The target is a DUF4183 domain-containing protein from the bacterial family Paenibacillaceae, and the sequence used here may be just one domain of it. Its binding site is a surface of beta strands and adjoining loops that mixes hydrophobic and polar side chains.

Target sequence: MSGHICRSDEKITYVTNDFLPQVIRPANIVPVVINLNSASNAFGIIFEPTTDTITIIKTAIYLTQFSIQISTISSPPPANPTSLLTFELLQNGETIIPSQTSFHSNHLDTAYVTSTLLPQLFHKGDKIQMVLSSPNPIPADTLLQIDFASITIFDIDL

The starting design was a helical minibinder of 91 residues: MTVEEKVEKHRELHAEQFEEDKEIAKALYSIKVEAAEDPLEMVDYLIEELQGQYKGVEGKAEKGLNLGEIAALLLLKAFIEALEEIKKEVS

A model of the two together, with the target as the first chain:
Amino acid sequence: MSGHICRSDEKITYVTNDFLPQVIRPANIVPVVINLNSASNAFGIIFEPTTDTITIIKTAIYLTQFSIQISTISSPPPANPTSLLTFELLQNGETIIPSQTSFHSNHLDTAYVTSTLLPQLFHKGDKIQMVLSSPNPIPADTLLQIDFASITIFDIDL
Amino acid sequence: MTVEEKVEKHRELHAEQFEEDKEIAKALYSIKVEAAEDPLEMVDYLIEELQGQYKGVEGKAEKGLNLGEIAALLLLKAFIEALEEIKKEVS
């Protein structure tokens, strides 16, 4: 970063579902790709609406974090437990294991889930997706609603 | 409620995550700052750049703050605070 600093504009990108909730039903096949519809900034990435997929265009070390607000609706309410839900990022279809984030979903509950802030090397051409990869079946009388979903990607320029 | 009040409310609700994010950012930015020819100049540059990005996201949130925008603002705040801590160490 010397006296003729190259403009390093817009290092933070967030890709969101733009208030379009996603309903996940027992018939959905796991892993379920989380819908994403809008990108705020497109530095180092390309995002096409309707693809749910981020394409990396600049090889770099990125800081990544996702956030999800999820609501659980059951009819009738279950007497007991909860689905164990696991969200994760895929890089070219392969799980980024440290991104895996699990929680227990309760009836008529709204939960906010945030992943660990994770440095990750992404290569040009890499495809990044967020998925629900729950190890347990979604209960038959349960609807899950992804109220909000967001991936934040920041080129730390290391 | 203002954008700043909403962000601070969510920071308090998720304080442990915020501190964890700050700790990670501090470790990574320390590498970048220590590699710089002038560490104090690098820290000041990074803080100024991140503050600009914070204002940019904040401006977009004026018309309706969603949780993705809150998450981005909290992350930028954690980065800025991490760099401010580094600045004290290199000053």

All structures and outcomes here were computed rather than measured, with effects on binding inferred from models of the complex.

In the starting model, binder helix 2 lay along target T114, L117 and I156, helix 3 ran past target K11, I12 and F154, and helix 4 reached from target Y14 to L63. Each design was made from, and compared with, the best sequence so far, called the parent sequence. All swaps were in the binder.

The first design, K55R, left predicted binding about the same. Neither lysine nor arginine made a lasting contact with the target from this spot on helix 3, and both carry a positive charge. The parent sequence was retained.

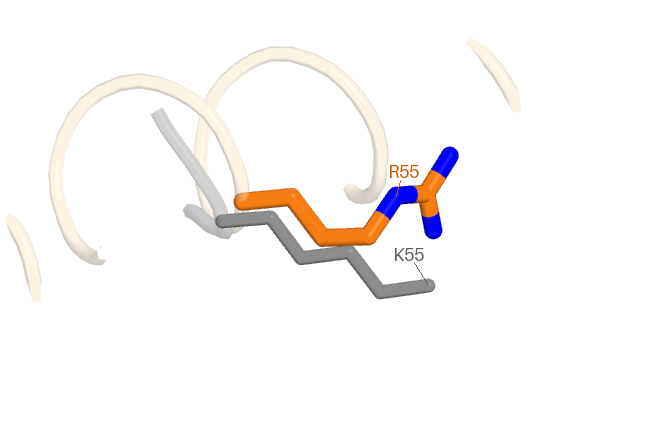
K55R, with no target residue near enough to draw; close-ups show the old side chain in gray, the new one in orange and target residues in blue. Dashes in these pictures mark polar contacts in a single prediction; some don't hold up in repeat predictions, and the text doesn't count them.

L67P+F79N was predicted to weaken binding greatly. In helix 4, binder L67 had touched target Q69 and F148, while F79 had rested against target L63, L117 and F154. The variant could not be placed reliably on the target. Proline can disturb a helix and asparagine is a poor substitute for a large hydrophobic ring, so either swap could have been responsible.

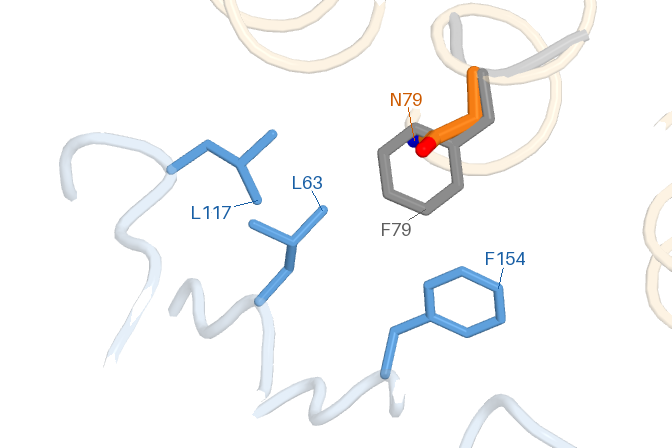
F79N, overlaid on the parent's pose, with target L63, L117 and F154.

With A71W, expected affinity hardly moved. The helix 4 alanine had only grazed target S67 and Y112, whereas tryptophan hydrogen-bonded to S67 and leaned against it and T114. Elsewhere, the salt bridge from binder E49 to target K11 disappeared, as did the contact between binder Y45 and target I5. Gains and losses may have cancelled, and the swap was not kept.

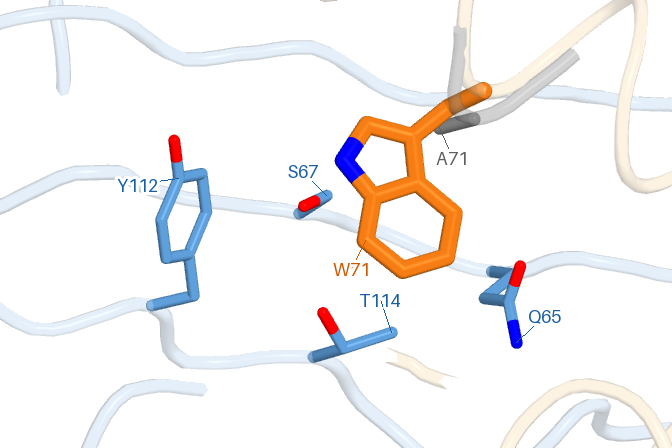
A71W beside target Q65, S67, Y112 and T114.

Predicted binding was much weaker for E49L+E69D. Binder E49, in helix 3, had formed the salt bridge with target K11, and E69, in helix 4, had lain against target Y14. Leucine cannot pair with a charge and aspartate has less reach than glutamate, but the model settled on no dependable arrangement, and the two effects could not be separated.

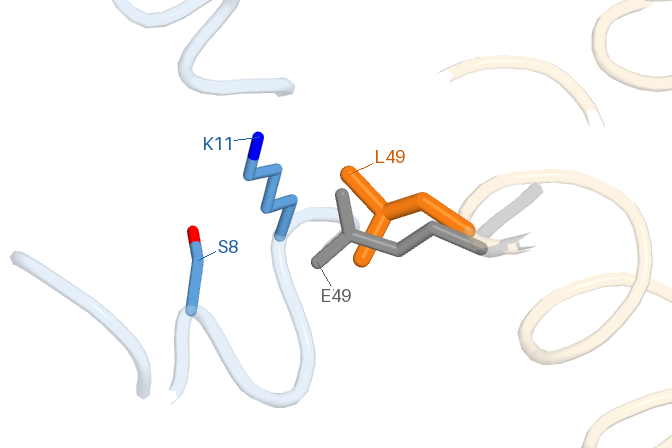
E49L, overlaid on the parent's pose, near target S8 and K11.

L75A was expected to reduce affinity sharply. This helix 4 leucine had sat against target L117 and T152, and with alanine the binder's placement became uncertain. Alanine suits helices well, so the likelier cause was the loss of hydrophobic bulk against the target's strands.

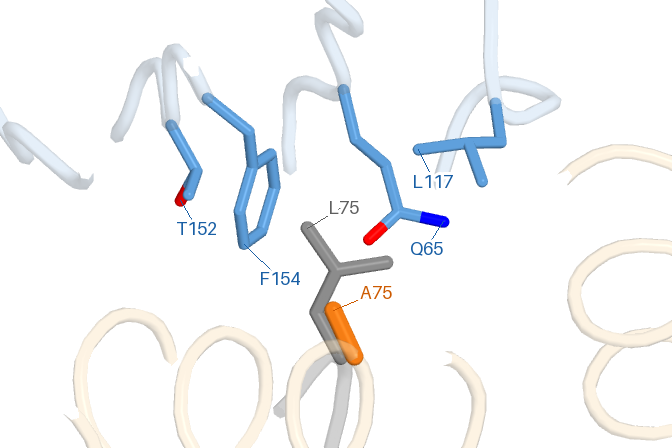
L75A with target Q65, L117, T152 and F154.

F79Q was also predicted to weaken binding by a wide margin. Glutamine still reached target L63 and F154 but, unlike phenylalanine, missed L117. The binder shifted, and helix 2 lost its contacts from Q17 to target T114, I24 to target L117 and Y29 to target I156. A polar amide seemed unable to replace the ring on this greasy patch, which would also fit the earlier design containing F79N.

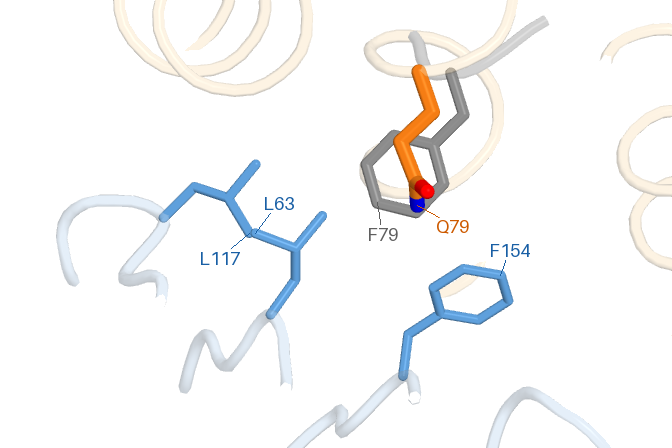
F79Q among target L63, L117 and F154.

For L75Q, predicted binding fell steeply. The leucine's contacts with target L117 and T152 gave way to a model with no trustworthy docking position. Glutamine is close to leucine in size, so together with L75A this suggested that the position needed both bulk and a nonpolar surface.

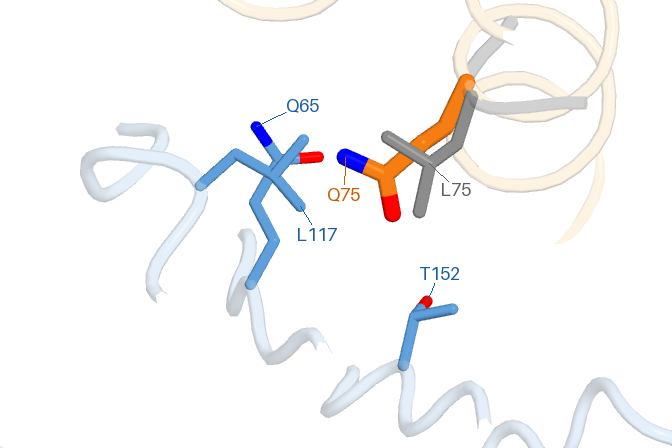
L75Q, overlaid on the parent's pose, with target Q65, L117 and T152.

Y29M+Q53N was predicted to strengthen binding. In helix 2, methionine preserved the tyrosine's contact with target I156. In helix 3, Q53 had touched target K11 and I12 and hydrogen-bonded to the I12 backbone, while the shorter asparagine bonded to the K11 backbone instead.

Hydrophobic contacts also formed between binder L50 and target I156, binder A72 and target I12, and binder L75 and target F154. Binder D21, Y45 and K60 lost their links to target L117, I5 and N41, respectively. The helices may have settled more snugly on the hydrophobic surface, though neither swap could be credited alone. This design became the parent sequence.

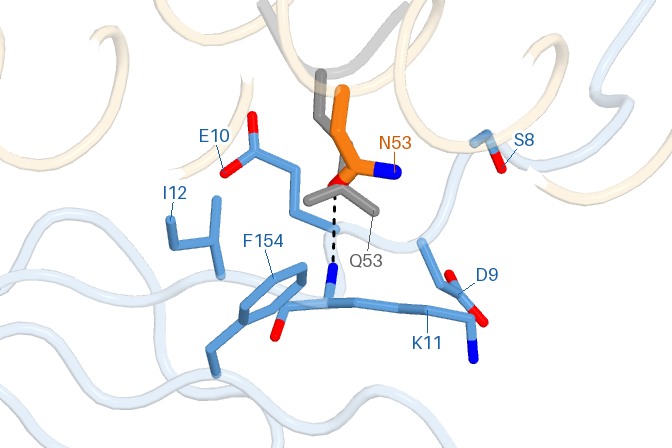
Q53N with target S8, D9, E10, K11, I12 and F154.

Added to that sequence, E69S was expected to enhance affinity. In the new parent, binder E69 both touched target Y14 and hydrogen-bonded to it, while serine kept only the touch. The contacts therefore did not explain the gain, although a small neutral residue may be easier to accommodate beside the ring than a charged one. E69S joined the parent sequence.

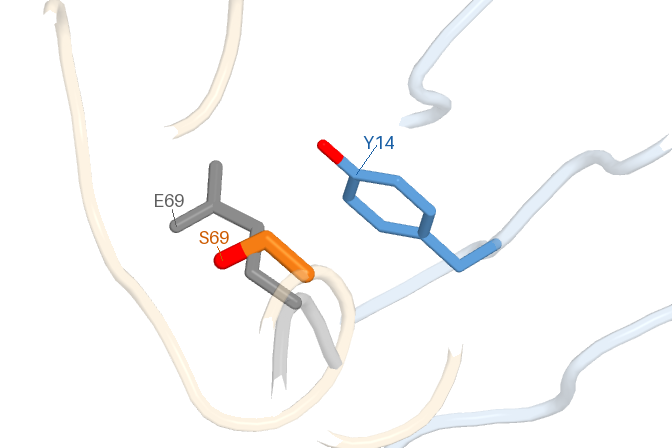
E69S next to target Y14.

D21N+A71Q made predicted binding far weaker. Binder D21, in helix 2, had hydrogen-bonded to target Q65, and A71 had only brushed target S67 and T152. No reliable complex emerged with the two amides. Tryptophan had been tolerated at position 71 in the starting sequence, so size alone there was an unlikely explanation.

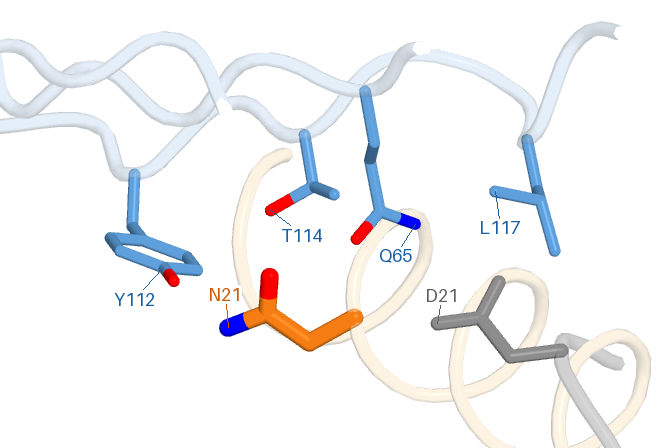
D21N from D21N+A71Q, overlaid on the parent's pose, with target Q65, Y112, T114 and L117.

On its own, D21N was predicted to weaken binding substantially. Asparagine kept the hydrogen bond to target Q65 and even added a contact with target L117, but binder M29 lost touch with target I156 and the salt bridge between binder E49 and target K11 broke. The local contacts did not account for so large a drop. Since the two side chains have nearly the same shape, aspartate's charge or its strength as a hydrogen-bond acceptor may have mattered.

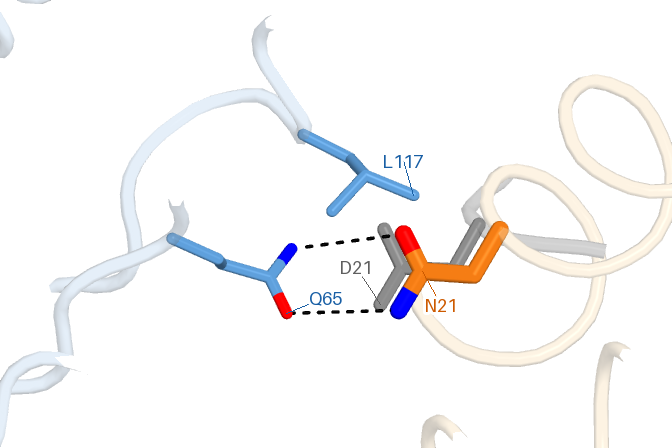
D21N with target Q65 and L117.

Expected affinity was much lower for D21N+L50I. The parent's D21 had bonded to target Q65, and its L50, in helix 3, had nestled against target F154 and I156. The variant's position on the target was left unresolved. Because D21N was already costly alone, this design said little about isoleucine.

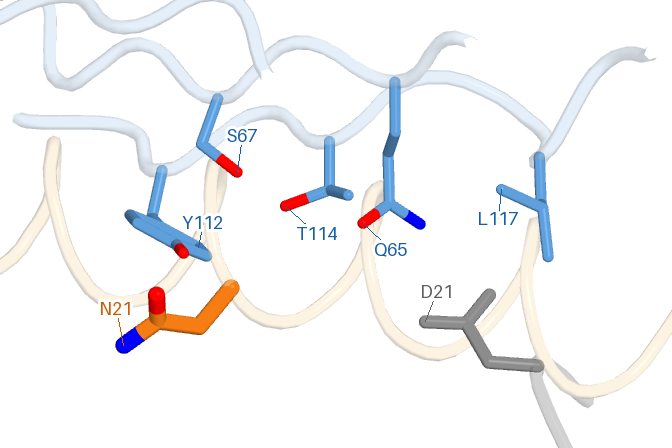
D21N from D21N+L50I, overlaid on the parent's pose, with target Q65, S67, Y112, T114 and L117.

A25L was expected to reduce affinity considerably. The helix 2 alanine had made no consistent target contact, whereas leucine reached target L117, and binder L46 picked up target L158. However, binder H10 lost its hydrogen bond and packing with target Y112, and binder K32 lost its bond to the backbone of target D157. The extra bulk may have acted as a wedge, loosening contacts on either side.

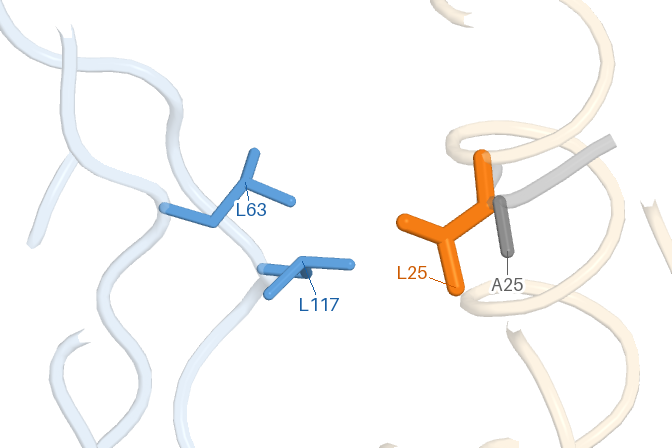
A25L near target L63 and L117.

With E49Y, predicted binding was far weaker. Tyrosine stayed against target K11 and reached target L158, but could not reproduce glutamate's salt bridge. Contacts from binder M29 to target I156 and binder A72 to target I12 went too. Losing the charge pair was a plausible contributor, as with E49L, although the A71W design had lost that bridge with little net effect.

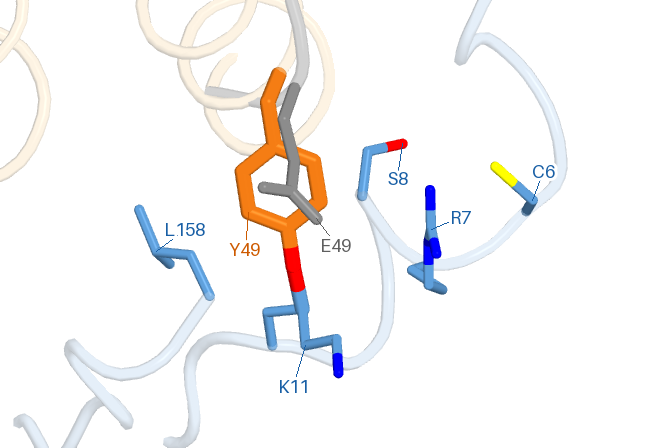
E49Y with target C6, R7, S8, K11 and L158.

I24P was predicted to weaken binding severely. Isoleucine had met target L117 from the middle of helix 2, and the proline variant had no well-defined place on the target. Proline lacks the backbone NH that a helix uses for hydrogen bonding, so it probably distorted the helix as well as shrinking a hydrophobic side chain.

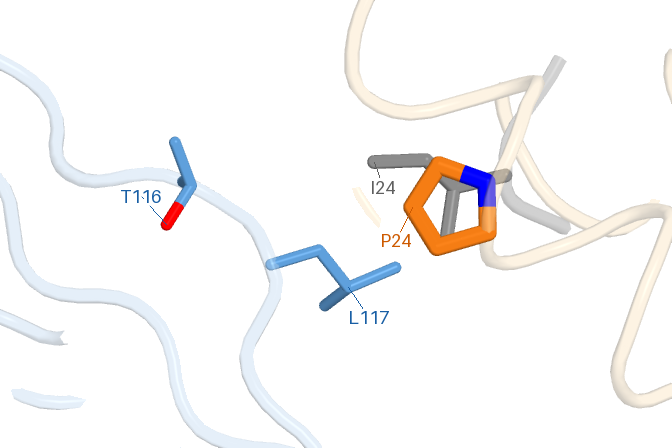
I24P beside target T116 and L117.

L50I by itself brought a large drop in expected affinity. Leucine had fitted against target F154 and I156, but with its isomer the complex could not be modelled with confidence. Isoleucine branches closer to the backbone and is less favorable in helices, which suggested that shape mattered here as well as hydrophobicity.

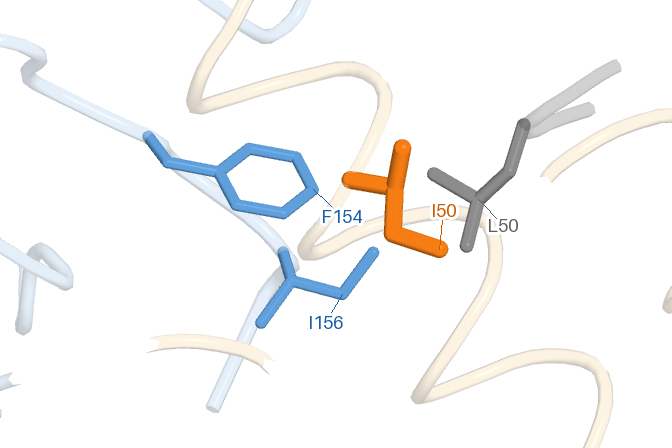
L50I, overlaid on the parent's pose, with target F154 and I156.

The best design overall carried Y29M+Q53N+E69S. Its predicted binding was much stronger than that of the starting design, and its interface was modelled with confidence.

Final sequence: MTVEEKVEKHRELHAEQFEEDKEIAKALMSIKVEAAEDPLEMVDYLIEELQGNYKGVEGKAEKGLNLGSIAALLLLKAFIEALEEIKKEVS

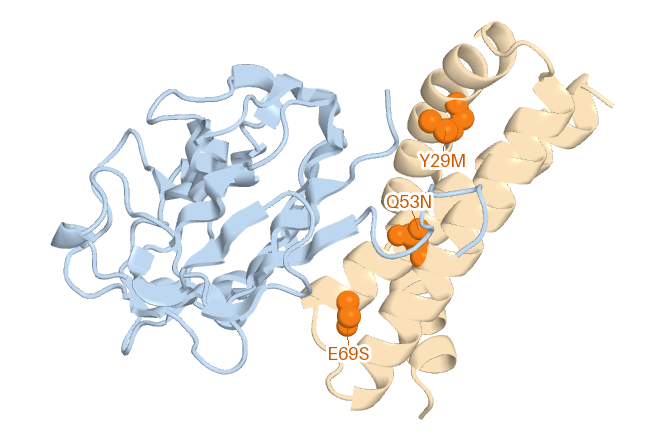
The final complex, with the target in pale blue, the binder in pale orange and the side chains that differ from the start as orange spheres.

For this target, the predictions favored a closely fitted hydrophobic center: binder L50, L75 and F79, flanked by I24, covering target L63, L117, F154 and I156. Around it they favored acidic residues at binder positions 21 and 49, facing target Q65 and K11, and a small serine at 69 beside target Y14. Methionine at 29 against target I156 and asparagine at 53 bonding to the target's K11 backbone were favored as a pair. Arginine at binder position 55 and tryptophan at 71 made little predicted difference. The models argued against shrinking the central side chains or making them polar, putting isoleucine at 50, removing either acid, adding bulk at 25, and placing proline within a contacting helix.